# Side-chain changes in a minibinder against a DNA methylase

The starting design was a 63-residue minibinder that laid two helices against a DNA methylase, or possibly one domain of it.

Target sequence: MKRSPLFSEELGIALGRRNDREYFKWFLASLLFGARISATIAVHTYQAFARHHLLRPRRILDAGWDYLVNPIMREGGYVRYDGRKSTQVLRDCQFLLSEYRGSLSRLHERATDEEDLEAKLLAFYGVGPVTTNIFLRELRPCWAKADPEPLPMVLEAARAVGLDMDAFERKSVAFARIEAGLIRLHKEVR

Starting binder: MISKESKDEEQLYKIAAEIFRKLVKDAQKNKNPEESEEIIAELLFLFARFLRFLKKEARRKRQ

Predicted starting complex, target first:
Amino acid sequence: MKRSPLFSEELGIALGRRNDREYFKWFLASLLFGARISATIAVHTYQAFARHHLLRPRRILDAGWDYLVNPIMREGGYVRYDGRKSTQVLRDCQFLLSEYRGSLSRLHERATDEEDLEAKLLAFYGVGPVTTNIFLRELRPCWAKADPEPLPMVLEAARAVGLDMDAFERKSVAFARIEAGLIRLHKEVR
Amino acid sequence: MISKESKDEEQLYKIAAEIFRKLVKDAQKNKNPEESEEIIAELLFLFARFLRFLKKEARRKRQ
């Protein structure tokens, strides 16, 4: 495939299907990418969740903390703060089930605007602005209220290559792909 | 020897970055917006992969 992939696509997540199963997969991945770990560890850890069929909130809760720490986090190479991350994942799965009946589509529907959508995501345990941005920026084409401000590092990378981000439709798949490419470029510069 | 190869890689990066900037500017000037966006996204992907290759090559030679 010569098309520039989204980070979600590299994990086999198909956000374009516009269903809660794919949204949750990306939410789980975003929790991992938002941690202070390498992207490689985040990818490997997500793949461990996938191999063990732990890609739904109820399945993750049923697996429990011990199983998430070992073998899931262990297989991903997630060795520092693995217990804290496992606690976060479980609490966020419980929160999603309790508050939104397991449906991120319902979370989006209940949000009144872009700011409220971000606020609702920030209400999840351990979810901060970084994780919120990661999650929302690849949902630009799918979720009307998902239009997070591009990170300073994205804008810096755009300037470095002479790219005018204001010339692009923010809600398009192409914009999301350009944003992903700029993130990759930023990580490779220096 | 490491200093020379490090300078060669830096020079290659600068040349590649200059070429890449020109390709992005060209794509941004002359295409309908949808086609321009796709071309730019592919260019960014290729450049990031090129930089990753350079970093891997640099690490391999240091070992």

In the binder's first helix, Phe20, Arg21, Val24 and Gln28 met the target between Arg159 and Asp164. The second helix, from Glu37 to Lys55, ran along the target's Phe168 and its helical surface from Ala174 to Glu188, also touching the loop near its N-terminus. All structures and binding effects here were computed, and none was measured experimentally.

Each mutant was compared with the parent sequence, meaning the best design up to that point. Mutations always refer to the binder.

## R21I

R21I was expected to help binding greatly. Arg21, in the first helix, had hydrogen-bonded to the backbone of the target's Arg159 and Ala160 while resting on Val161. Isoleucine kept only the Val161 contact, suggesting that a compact nonpolar group suited this spot better than a long, charged one. The binder's Gln28 also gained a hydrogen bond to the target's Gly162 backbone. This mutant became the parent sequence.

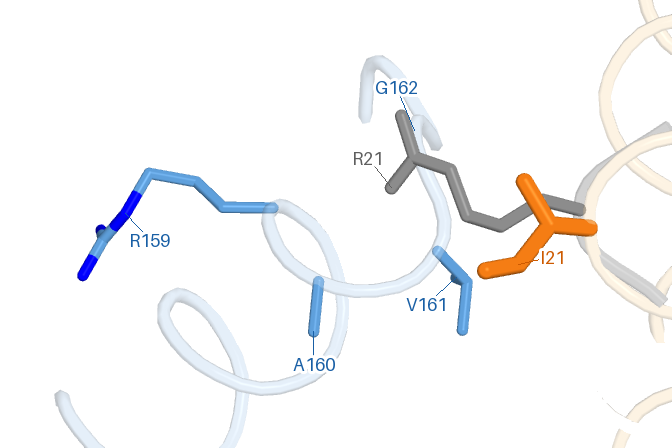
R21I near the target's Arg159 to Gly162, with the old side chain gray, the new one orange and target residues blue. Only one of the repeated predictions is pictured each time, with dashes for its possible hydrogen bonds; the description keeps to bonds found in a majority of the models.

## A48Y and L51M

Together, A48Y and L51M were expected to hurt. In the second helix, Ala48 had lain against the target's Arg184, and Leu51 against Glu188. Tyrosine added a contact with Glu188 and methionine one with Val189, but the binder's Ala41 and Glu42 lost their packing with the target's Arg177 and Arg3. The larger ring may have displaced the helix. Neither mutation was kept.

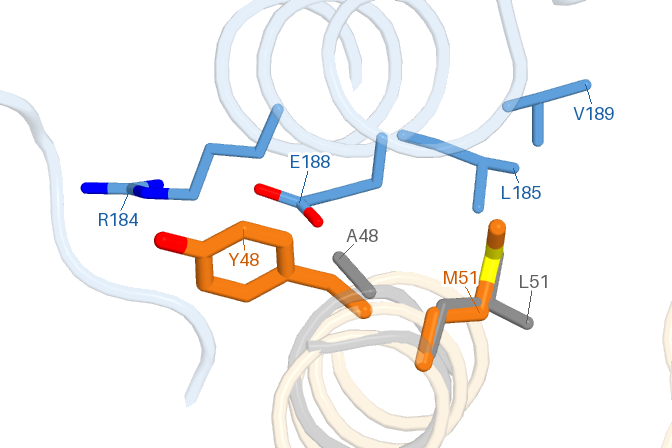
A48Y and L51M with the target's Arg184, Leu185, Glu188 and Val189.

## E42P and R52T

The pairing of E42P with R52T was expected to hurt badly. The binder's Glu42 and Arg52 had formed salt bridges with the target's Arg3 and Glu188, respectively, and the mutant could not be placed reliably on the target. Both charges were gone, and proline can disrupt a helix, so either mutation could have contributed. The parent sequence stayed.

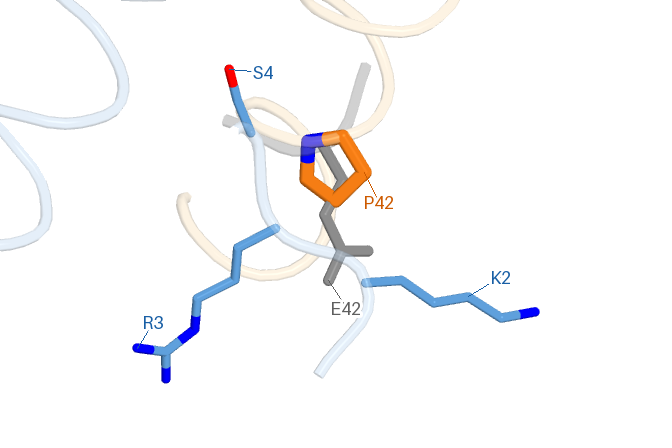
E42P beside the target's Lys2, Arg3 and Ser4.

## F20L and P33I

F20L and P33I were jointly expected to help. Leu20 preserved phenylalanine's contact with the target's Val161 and reached Leu185, which the binder's Phe47 stopped touching. Early in the second helix, Pro33 had made no consistent contact, whereas Ile33 lay against the target's Phe168. Both mutations put aliphatic side chains on nonpolar surface, a plausible source of their shared gain. Both were carried forward.

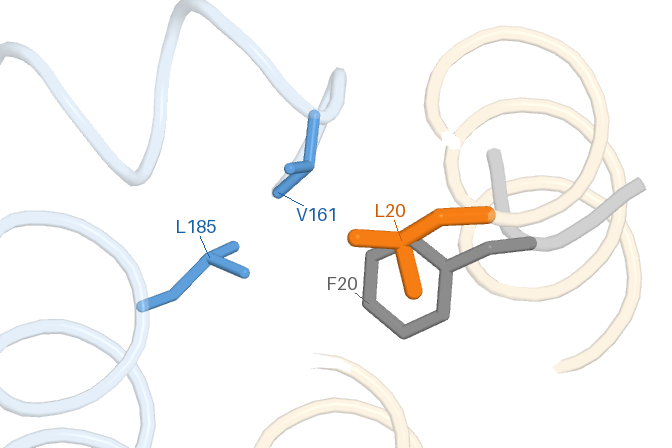
F20L with the target's Val161 and Leu185.

## E37I and E42D

A large penalty came with E37I and E42D, which were expected to hurt binding. Ile37 touched the target's Phe168 and Ala174, as glutamate had. The shorter Asp42 exchanged packing on the target's Arg3 for a hydrogen bond to the Ser4 backbone, and the binder's Phe47 replaced Leu20 against the target's Leu185. These shifts did not clearly explain so large an effect. The pair was discarded.

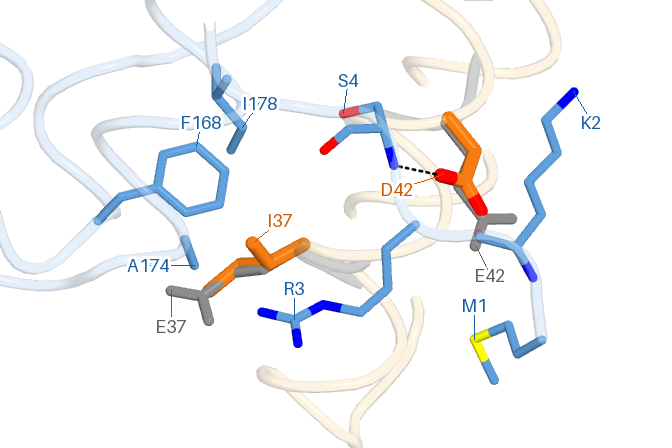
E37I and E42D with the target's Arg3, Ser4, Phe168 and Ala174.

## E37K and K55I

Combining E37K with K55I was expected to hurt severely. Lys37 retained the contacts with the target's Phe168 and Ala174 and added Ile178, while reversing the charge. Further along the helix, Lys55 had offered the target's Glu188 a salt bridge and a backbone hydrogen bond; isoleucine could only lean against it. That loss may have mattered, though it was not tested separately. Neither mutation was retained.

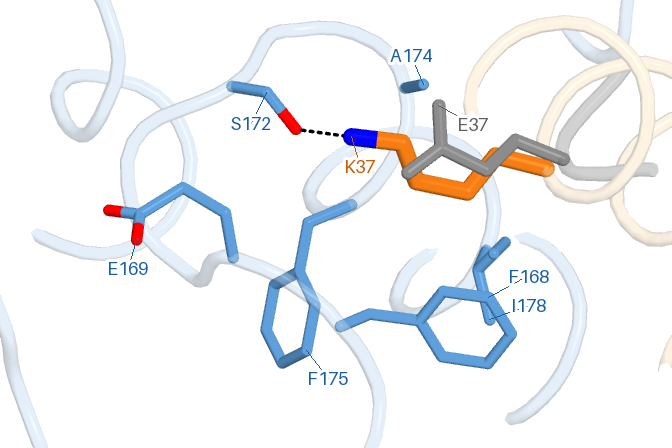
E37K among the target's Phe168, Glu169, Ala174 and Ile178.

## A48T

On its own, A48T was expected to hurt considerably. Threonine kept alanine's contact with the target's Arg184 and added Glu188, but the binder's Leu20, Ala41 and Phe45 lost contacts with Leu185, Arg177 and Arg184, respectively. Read alongside the tyrosine mutant, this suggested little room at position 48. Threonine's branched side chain is also less favorable in a helix. Alanine remained.

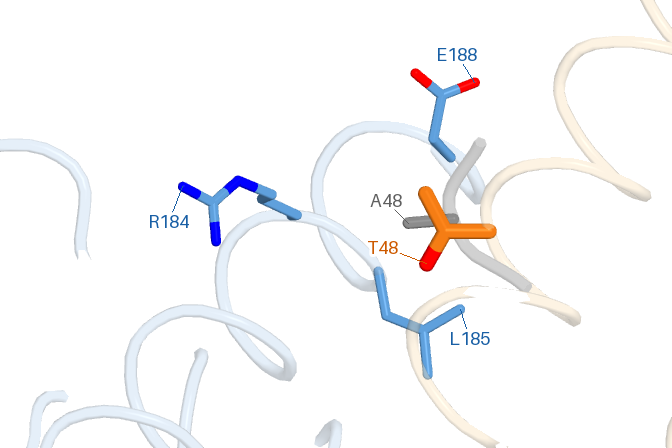
A48T facing the target's Arg184, Leu185 and Glu188.

## E37A and A41P

E37A with A41P was expected neither to help nor to hurt appreciably. Ala37 still touched the target's Phe168 but no longer reached Ala174, while Pro41 added Ile178 to the existing Arg177 contact. Gains and losses may have offset each other, and glutamate at 37 was evidently dispensable in this combination. The parent sequence was unchanged.

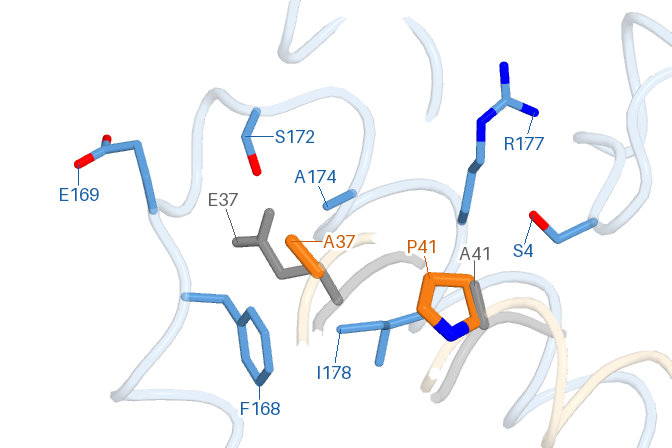
E37A and A41P near the target's Phe168, Ala174, Arg177 and Ile178.

## A41T and F45N

The mutant carrying A41T and F45N was expected to hurt binding substantially. Thr41 extended from the target's Arg177 to Ile178. Phe45, however, had spanned the target's Arg3, Ser4, Pro5 and Arg184, and the smaller, polar asparagine held none of these steadily. Losing the ring seemed the likelier cause, and both mutations were dropped.

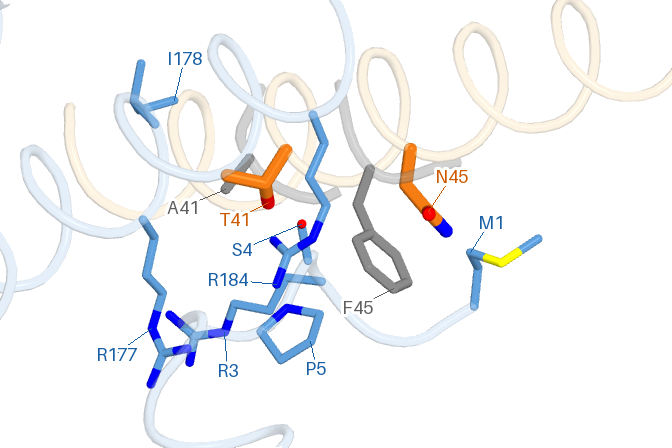
F45N and A41T with the target's Arg3, Ser4, Pro5, Arg177, Ile178 and Arg184.

## F45A

F45A alone was expected to hurt greatly. With a methyl group replacing the side chain that had bridged the target's N-terminal loop and Arg184, the model yielded no dependable binding arrangement. This single mutation supported the inference that the ring anchored the interface. Phe45 was retained.

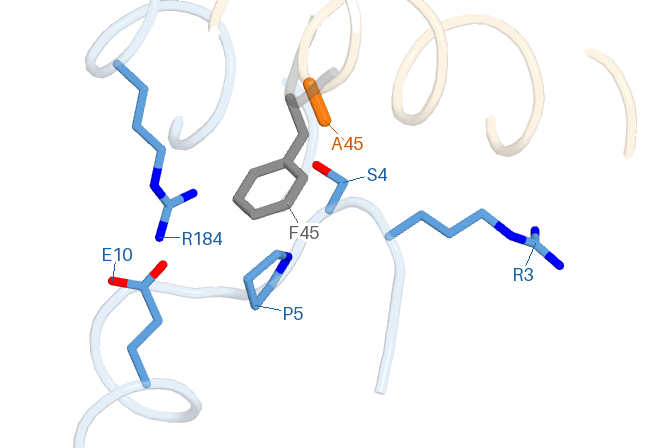
F45A beside the target's Arg3, Ser4, Pro5 and Arg184.

## A41I and L51F

Introduced together, A41I and L51F were expected to help. Ala41 had touched only the target's Arg177, whereas isoleucine also covered Ala174 and Ile178. At position 51, leucine's contact with Glu188 gave way to phenylalanine lying on the nonpolar Leu185 and Val189. The binder's Phe45 additionally reached Ala180 and Gly181, and its Arg49 hydrogen-bonded to the Arg3 backbone. Fuller hydrophobic packing probably explained the gain, although the credit could not be divided. This mutant became the parent sequence.

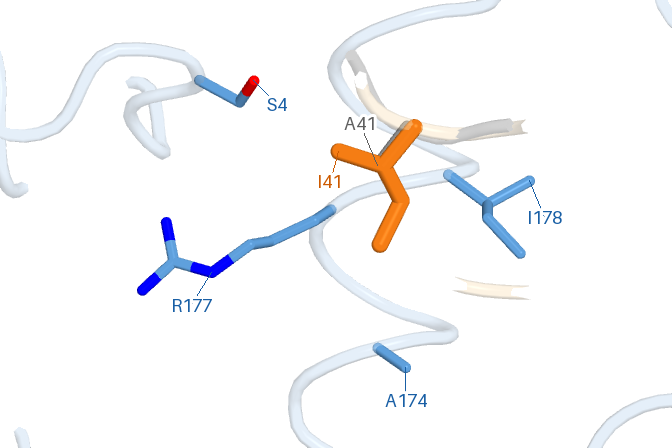
A41I with the target's Ser4, Ala174, Arg177 and Ile178.

## Q28E and F45Q

Q28E plus F45Q was expected to hurt markedly. Gln28 had rested on the target's Leu163 and hydrogen-bonded to the backbone of Gly162 and Asp164. Glutamate, which lacks the amide's hydrogen-bond donor, only grazed that loop. Gln45 likewise just brushed the N-terminal loop and lost the ring's contacts with Ala180, Gly181 and Arg184. Two contact sites had deteriorated at once, and the mutant was set aside.

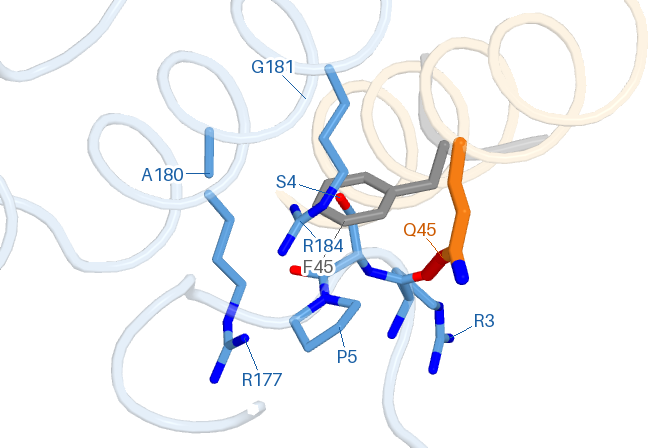
F45Q with the target's Arg3 to Pro5, Ala180, Gly181 and Arg184.

## R52K

Little change was expected from R52K. Lysine lay against the target's Glu188 as arginine had, suggesting that either long, positive side chain could serve there. The parent sequence kept Arg52.

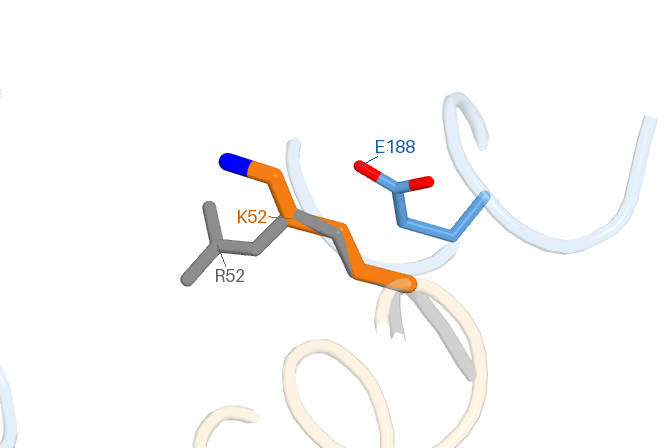
R52K next to the target's Glu188.

## E42R and F45I

E42R and F45I were expected to hurt in combination. Glu42 had formed a salt bridge with the target's Arg3, while arginine found no lasting partner. Ile45 retained only Pro5 from phenylalanine's broad footprint, suggesting that hydrophobicity alone could not replace the ring. The binder's Arg49 also sat near the like charge of Arg3. Neither mutation was adopted.

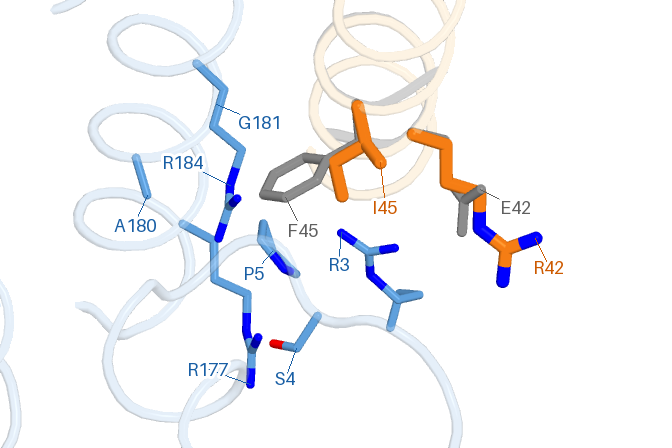
F45I and E42R with the target's Arg3, Ser4, Pro5 and Arg184.

## I39T

The expected effect of I39T was negligible. Neither isoleucine nor threonine at this second-helix position made a consistent contact with the target, which fitted the neutral result. The parent sequence stood.

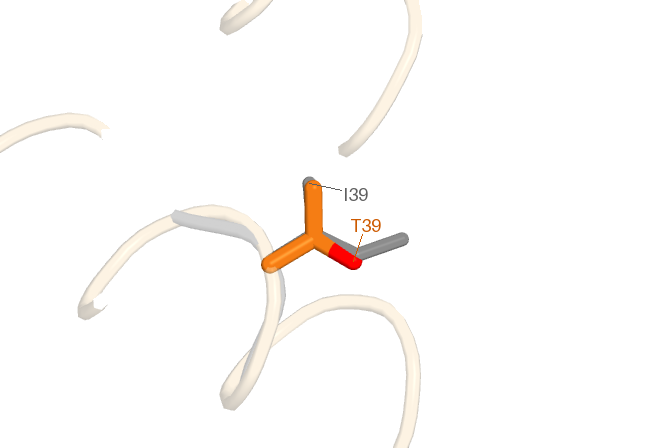
I39T, with no target residue close enough to be drawn.

## The resulting design

The best design carried F20L, R21I, P33I, A41I and L51F. It was predicted to bind far better than the starting design, and its interface was modelled with confidence.

Final binder: MISKESKDEEQLYKIAAEILIKLVKDAQKNKNIEESEEIIIELLFLFARFFRFLKKEARRKRQ

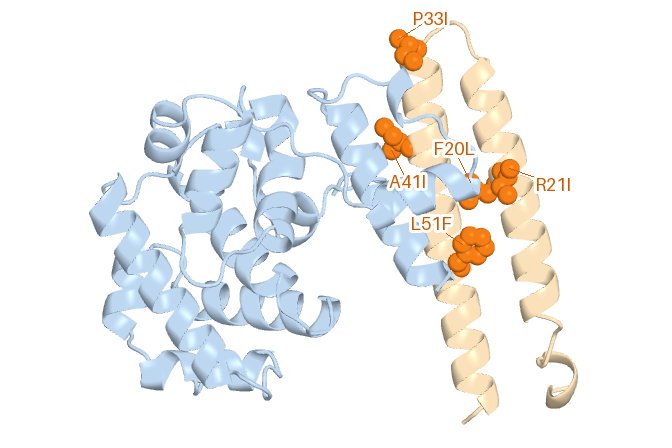
The whole final complex, with the target pale blue, the binder pale orange and side chains that differ from the start as orange spheres.

## What this target asks of a binder

The predictions favored broad nonpolar packing around the binder's Phe45, whose ring joined the target's N-terminal loop to the helix bearing Ala180, Gly181 and Arg184. Isoleucine at 21 suited the target's Val161. Leu20 on Val161 and Leu185 and Ile33 on Phe168 were favored as a pair, as were Ile41 on Ala174, Arg177 and Ile178 and Phe51 on Leu185 and Val189. The binder's Val24, Ile40 and Leu44 completed this surface but were never varied.

Around it, the preferred design kept Gln28 for the target's Gly162 and Asp164 backbone, Glu42 for Arg3, and Lys55 for Glu188, although these were changed only in double mutants. Position 52 accepted arginine or lysine, and position 39 tolerated threonine.

The predictions argued most clearly against removing the ring at 45 or enlarging Ala48. They also counselled caution over proline at 42 and isoleucine or lysine at 37, each seen only alongside another mutation. Added contacts were not enough in themselves, since several mutants touched more of the target locally yet were expected to bind worse.